# Varying a minibinder against a Campylobacter XkdF-like protein

The target is the XkdF-like putative serine protease domain-containing protein from Campylobacter.

Target sequence: MASKLENLEVSCISLVKSGANKKSIIYKSNSSANIQKEIKIAKSSDEGVIYAVVYSPDEIDTQGEFADANTIKKAAYGFMKSGFTKNVDKEHDFKSVDAFIAESWLIRKGDPLFPNEKEGSWAVGIKLESEELKAAVKSGEIAGISMAGLANK

Starting binder sequence: QLDARTARDLINRFLGIDSGLTPEQRERFFEMHLRRQIRRTRRGRRLIRRLLREFRRRLRRRRRRRQ

Predicted complex (target, then binder):
């Protein structure tokens, strides 16, 4: 039986390599979730922003965990309200890299960046501020994101 | 200023993470969280150091109990 996450509080977004080693870190879970979400790079302004889905409602992740839309909404709002926008790292080392969350929204029907994602999914735009990070995304070395936070199961 | 009850609750929550994090990763995750919640002043930096010291002390105590 899948475990429902409650009181989800995300405080770090991790840039992760391609492959199976991506993990989400949730308080009181057994809590390595390999959440790989699509990175879509928008280059219309050449601003170095990448776009990805952090979490989608009512989908069982690879660790057998899920959250409802309201839990995800509260996590998205809490992340921005609590000032965690500069908490971006690589591979869950929890050392901030030169990037930040520039955009945060909940997907609605017909989203121009994510037209096939569920309503209530949490999406972010991540501004990359170093040439090293931009190159790593272009080469495919960084291909996904993961989240770290606290929750109840 | 972060009150004592809130600080203890926060420490307990981060100590309770049951993922595969090393003690060093737990401490860095806790510190990353603190640095966004506490003002970037001399007083704020002292508070962060105090909370990190307490967190490390609690981690060492928990490891001894497990062994």
């Amino acid at each position: 039986m899948a475990s429902k996450l409650e009181n989800l509080e995300v405080s770090c977004i991790s840039l992760v390599k391609s492959g199976a080693n991506k993990k989400s870190i949730i308080y009181k879970s057994n809590s390595s979730a390999n959440i790989q979400k699509e990175i879509k790079i928008a280059k219309s302004s050449d601003e170095g922003v990448i776009y990805a889905v952090v979490y989608s409602p009512d989908e069982i992740d690879t660790q057998g965990e899920f959250a409802d839309a309201n839990t995800i909404k509260k996590a998205a709002y809490g992340f921005m309200k609590s000032g965690f926008t500069k908490n971006v790292d690589k591979e869950h080392d929890f050392k901030s890299v030169d990037a930040f969350i520039a955009e945060s929204w909940l997907i609605r029907k017909g989203d121009p960046l994510f037209p096939n994602e569920k309503e209530g999914s949490w999406a972010v735009g991540i501004k990359l501020e170093s040439e090293e990070l931009k190159a790593a995304v272009k080469s495919g070395e960084i291909a996904g994101i993961s989240m770290a936070g606290l929750a109840n199961k | 200023q972060l009150d004592a009850r809130t600080a203890r609750d926060l420490i307990n929550r981060f100590l309770g993470i049951d993922s595969g994090l090393t003690p060093e990763q737990r401490e860095r995750f806790f510190e990353m969280h603190l640095r966004r919640q506490i003002r970037r002043t001399r007083r704020g930096r002292r508070l962060i150091r105090r909370l990190l010291r307490e967190f490390r002390r609690r981690l060492r105590r928990r490891r001894r109990r497990r062994q």

All structures and binding outcomes here are computed, not measured.

## 1. F29K

The first replacement is F29K, in the binder's second helix, where phenylalanine packs against the target's F94, A148 and G149. Owing to F29K, the predicted complex weakens sharply, and the starting design remains the parent sequence. The mutant has no reliable pose from which to read contacts. A flexible, charged lysine is probably a poor substitute for a ring on this largely nonpolar patch.

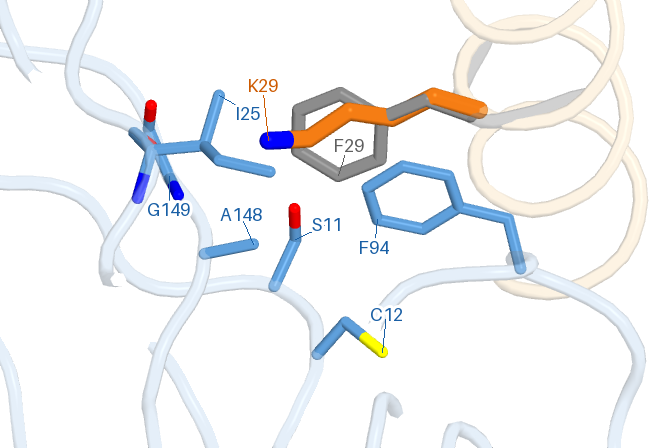
F29K overlaid on the parent's pose near target F94, A148 and G149, with the old side chain gray, the new one orange and target residues blue. The close-ups each come from a single predicted structure, whose polar contacts are dashed; the text counts only contacts that most of the models share.

## 2. F29V

F29V puts a small, branched hydrocarbon on the same contact with target F94, A148 and G149. This mutant looks like a large step backward in predicted binding and is dropped. Its placement on the target is uncertain. Being nonpolar is evidently not enough, perhaps because valine cannot span the surface that the ring covers.

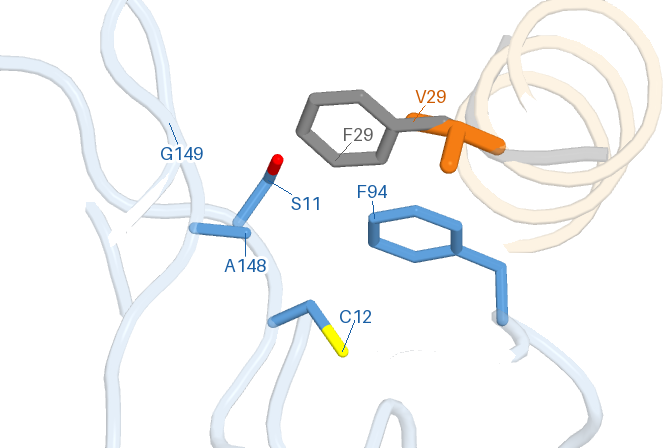
F29V overlaid on the parent's pose, with target F94, A148 and G149.

## 3. F29N

F29N exchanges the ring lying against target F94, A148 and G149 for a short, neutral amide. With F29N in place, the binder is predicted to bind far worse, so F29 stays. Again no dependable pose emerges. Charged, small nonpolar and neutral polar replacements all fare badly, which suggests a need for a broad aromatic surface.

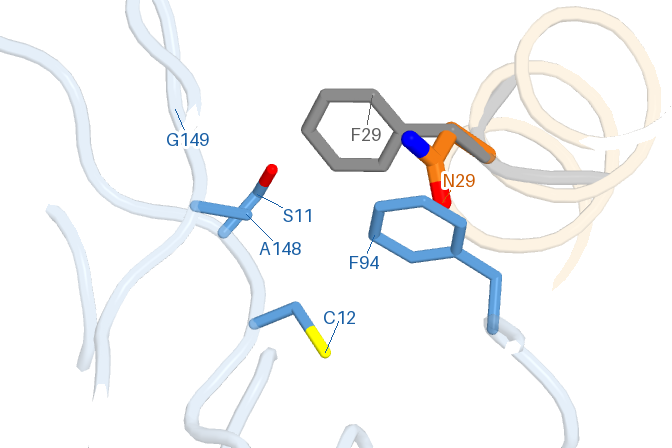
F29N overlaid on the parent's pose, beside target S11, F94, A148 and G149.

## 4. R28I

The binder's neighboring R28 hydrogen-bonds to the backbone of target D93 and rests against target K95. Think of its replacement, R28I, as a major downgrade to predicted binding, leaving the parent sequence unchanged. The mutant cannot be placed with confidence. Isoleucine has neither arginine's reach nor its side-chain hydrogen-bond donors, and either loss could matter.

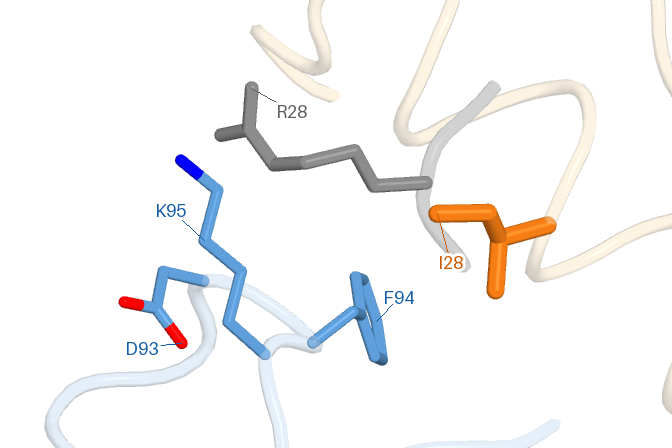
R28I beside target D93, F94 and K95.

## 5. L21A

L21A shortens a leucine in the loop between the binder's first two helices, where it touches target I25 and F94. Owing to L21A, the modelled complex weakens, and the leucine is retained. Alanine still meets target I25 but no longer reaches F94, while binder R28 now lies close to the like-charged target K95. Lost nonpolar packing is the likely cost, possibly with some added repulsion.

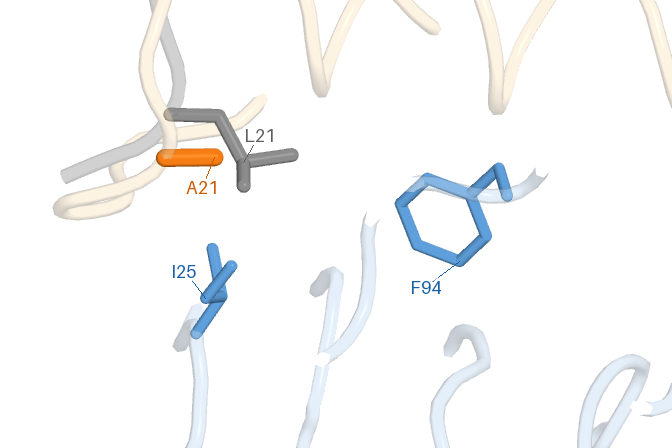
L21A with target I25 and F94.

## 6. D18Q/R28N/M32Y

Three binder residues change in D18Q/R28N/M32Y. D18, in the loop, only grazes target I26, K28 and N30. R28 bonds to the target's D93 backbone and touches K95, while M32, in the second helix, nestles among target C12, N87, F94 and K95.

The mutant looks like a big step backward in the prediction, and none of its replacements is kept. No trustworthy pose is found. Losing arginine or crowding the methionine site with a rigid ring could each do harm, but this mutant cannot apportion the blame.

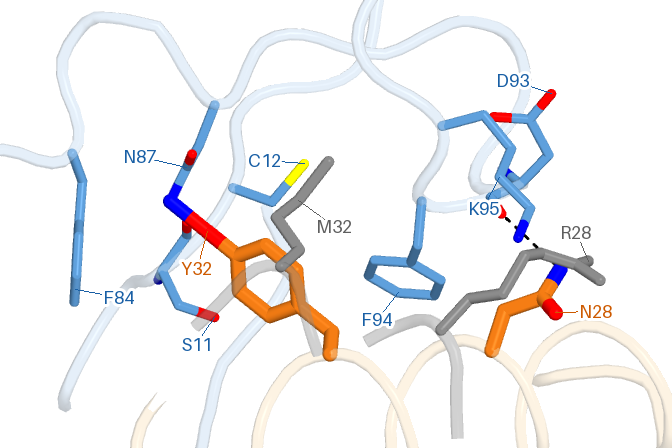
The M32Y and R28N replacements among target C12, N87, D93, F94 and K95.

## 7. Q37V

Q37V alters a glutamine farther along the second helix that leans on target F84. With Q37V in place, the binder is expected to bind about the same, and the parent sequence keeps Q37. Valine touches F84 too, suggesting that this contact does not depend on the amide.

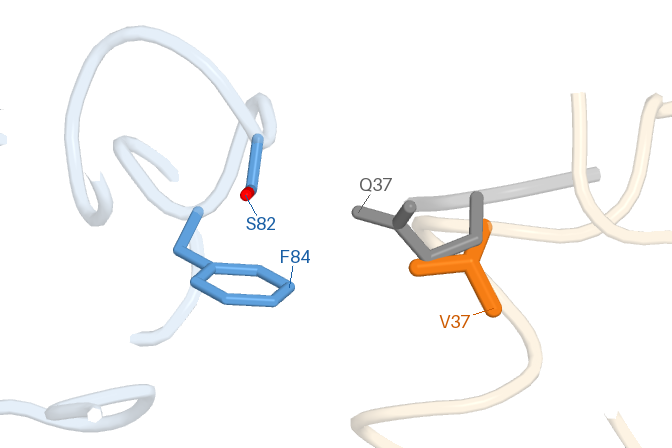
Q37V near target S82 and F84.

## 8. R13V/G20E/Q25Y

R13V/G20E/Q25Y spans both helices and the loop. Binder R13, in the first helix, forms a salt bridge with target E9 and packs against L150. Binder G20 has no consistent partner, and Q25, in the second helix, hydrogen-bonds to the target's H92 backbone and touches F94.

Think of this combination as a severe downgrade to computed binding, and so it is discarded. Its pose is unresolved. Valine cannot make the salt bridge, glutamate may restrict the loop, and tyrosine may not fit the glutamine site, but these possibilities cannot be separated here.

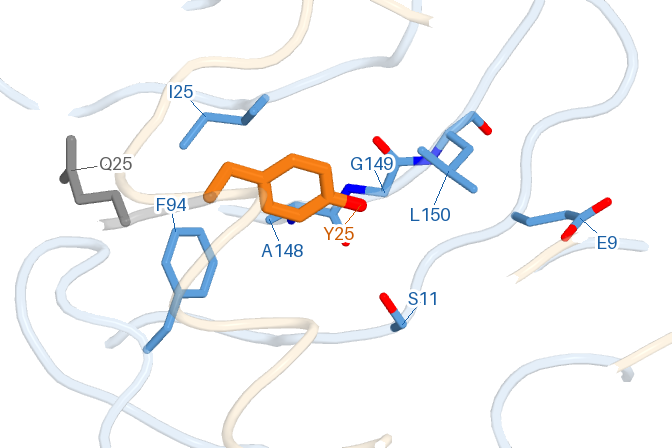
Q25Y overlaid on the parent's pose, with target residues including I25, F94 and A148.

## 9. Q25I

Q25I changes only the binder glutamine that meets the target's H92 backbone and F94. Owing to Q25I, the predicted complex weakens greatly, so Q25 stays. There is no convincing pose to inspect. Both isoleucine and the earlier tyrosine lack glutamine's amide, so its backbone hydrogen bond plausibly helps position the helix.

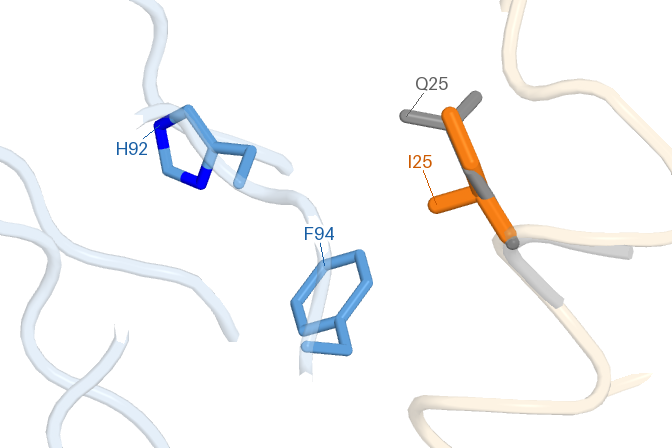
Q25I overlaid on the parent's pose, next to target H92 and F94.

## 10. F29W

F29W places a larger ring system where the binder's phenylalanine contacts target F94, A148 and G149. This mutant looks like an improvement in predicted binding and becomes the parent sequence.

Tryptophan keeps all those partners, reaches target I25 and hydrogen-bonds to target S11. Its indole probably suits the site by combining a wide, flat face with an NH donor. Lysine and asparagine can also donate hydrogen bonds, so their poor showing suggests that the aromatic surface comes first.

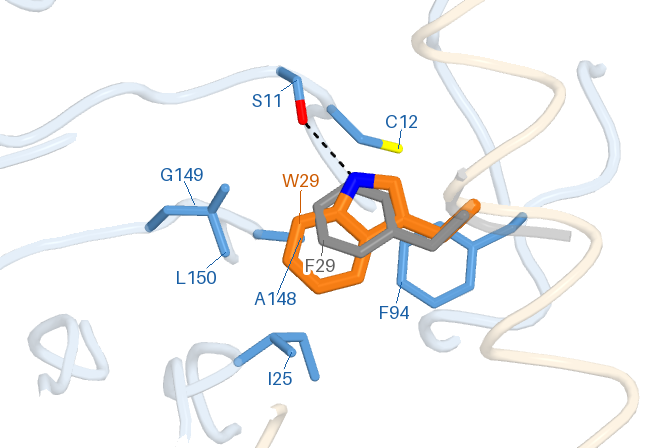
F29W among target S11, I25, F94, A148 and G149.

## 11. R36A

R36A trims a second-helix arginine that touches target G83, F84 and K86 and hydrogen-bonds to N87. With R36A in place, the binder is predicted to bind better, and the parent sequence now carries W29 and A36.

Alanine contacts only target F84, but binder S19, L21 and W29 all gain packing against target Y27. Removing a bulky positive side chain beside target K86 may let the binder settle more favorably. A residue with many contacts is not necessarily helping.

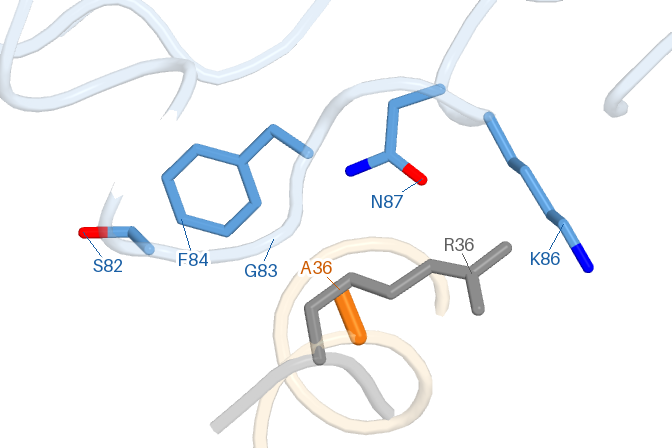
R36A with target G83, F84, K86 and N87.

## 12. F14Y/I17F/Q37I

In the current parent sequence, F14 in the first helix and I17 in the loop both touch target L150. Binder Q37 touches target F84 and now also bonds to the S82 backbone. Think of F14Y/I17F/Q37I as an upgrade to predicted binding, with all three replacements carried forward.

Y14 keeps its contact with target L150 and adds a hydrogen bond to S11. F17 spreads across target Y27, K28, S29 and L150, while I37 keeps the F84 contact without the hydrogen bond. Binder W29 also reaches target L150. The new hydroxyl and broader loop packing are both plausible contributors, though this mutant alone credits neither.

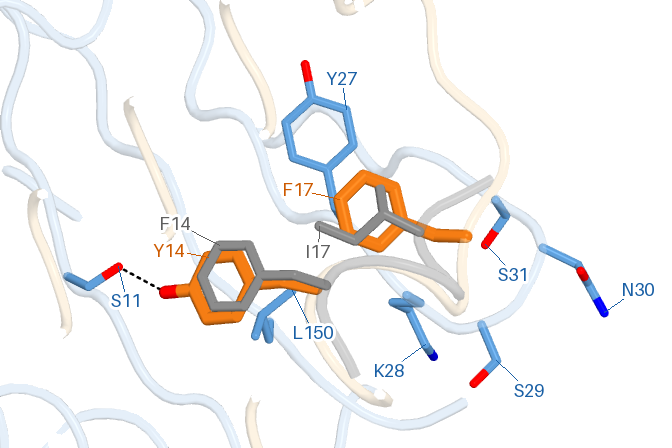
I17F and F14Y with target S11, Y27, K28, S29 and L150.

## 13. R28N

R28N now appears on its own, replacing the arginine that bonds to the target's D93 backbone and packs against F94 and K95. Owing to R28N, the modelled complex weakens substantially, and the parent sequence keeps R28.

Asparagine preserves these same contacts, so they do not explain the result. Elsewhere, binder Y14 and W29 lose their hydrogen bonds to target S11, Y14 leaves target L150, and binder H33 takes up packing and bonding with S11. The shorter side chain may shift how the whole binder sits.

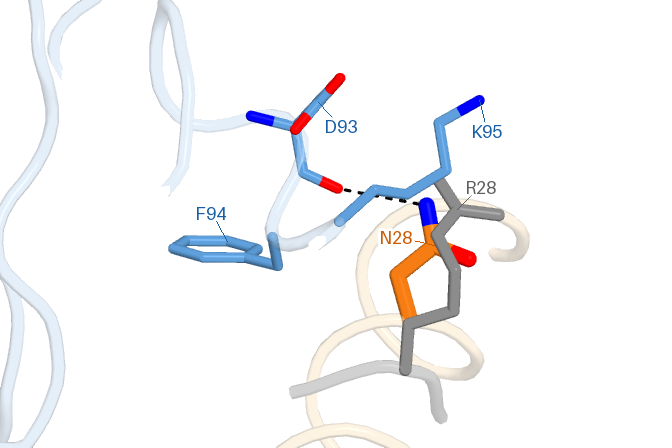
R28N alongside target D93, F94 and K95.

## 14. D18E/S19K/A36R

D18E/S19K/A36R alters two loop residues and restores the original arginine at position 36. Beforehand, binder D18 brushes target N30, S19 rests on target Y27, and A36 touches target F84. The mutant looks like a large step backward in predicted binding and is set aside.

E18 only skims target K28 and K153, K19 finds no stable partner, and binder F17 loses target L150. R36 regains target K86 and its bond to N87. The outcome agrees with the earlier preference for alanine at 36, but disturbed loop packing could also be responsible.

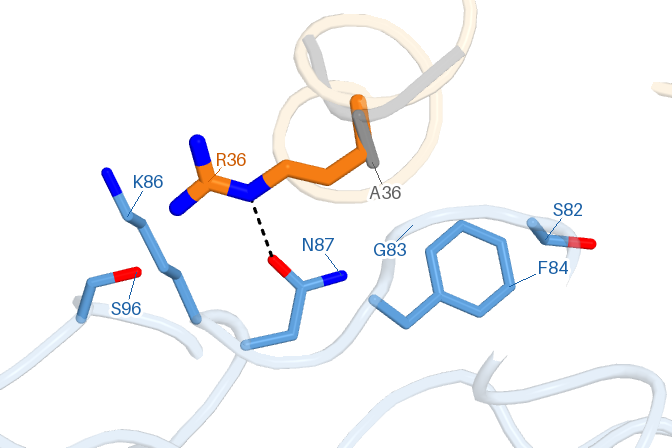
A36R near target F84, K86 and N87.

## 15. F17I

F17I reverses one earlier replacement, removing the loop ring that covers target Y27, K28, S29 and L150. With F17I in place, the binder is expected to bind worse, so F17 remains.

Isoleucine holds on to target Y27 and L150 but misses K28 and S29, and binder W29 also loses target L150. This single reversal shows that F17 contributes in this background, probably through its wider packing surface.

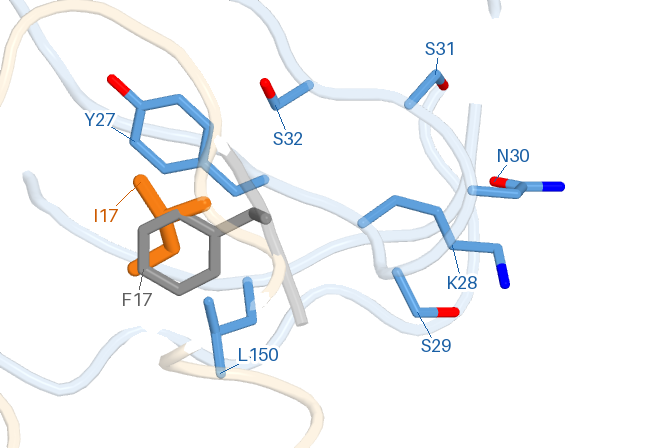
F17I with target Y27, K28, S29 and L150.

## 16. R28F

R28F offers an aromatic ring in place of the binder arginine that meets the target's D93 backbone, F94 and K95. Think of R28F as a steep downgrade to predicted binding, which leaves R28 in the parent sequence. No credible pose is obtained. Isoleucine, asparagine and phenylalanine all fall short here, suggesting that arginine's combination of length, positive charge and hydrogen bonding matters.

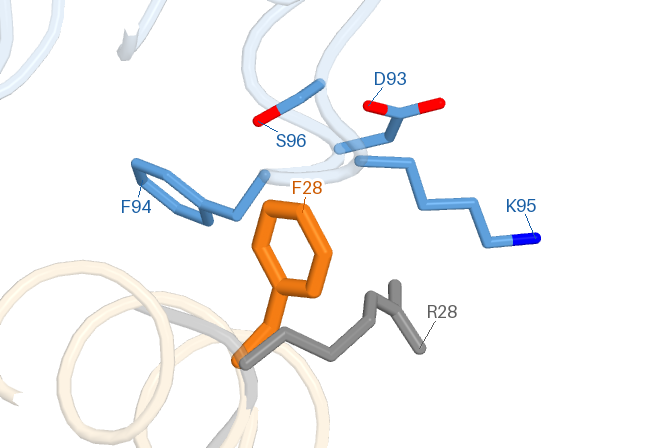
R28F overlaid on the parent's pose, with target D93, F94, K95 and S96.

## What the target favors

The best design is mutant 12, which carries F14Y/I17F/F29W/R36A/Q37I relative to the start. It is predicted to bind far better than the starting binder, with a confidently modelled interface.

Final binder sequence: QLDARTARDLINRYLGFDSGLTPEQRERWFEMHLRAIIRRTRRGRRLIRRLLREFRRRLRRRRRRRQ

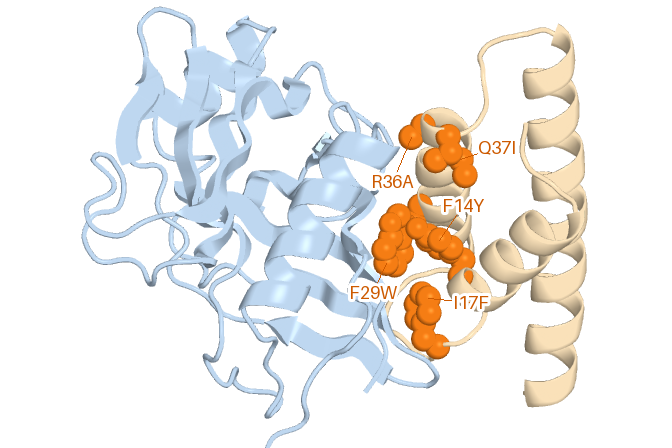
The whole final complex, with the target pale blue, the binder pale orange and side chains that differ from the start as orange spheres.

The predictions favor a large aromatic at binder position 29, with tryptophan the best tried, covering target Y27, F94, A148, G149 and L150 and bonding to S11. In the binder's loop, they favor phenylalanine at 17 and leucine at 21 to extend that packing. They also favor binder Q25 and R28, which bond to the target backbone at H92 and D93.

Against target F84, small alanine is preferred to arginine at binder position 36, while 37 appears tolerant of branched nonpolar residues. Binder R13 pairs with target E9, Y14 bonds to target S11, and M32 packs against target C12, N87 and F94. These three are reasonable to keep, although none is tested alone.

The predictions argue against small or charged residues at 29, shortening the side chains at 17 or 21, and trading Q25 or R28 for nonpolar residues. Even a polar substitute that keeps the local contacts, as N28 does, can carry a heavy predicted cost.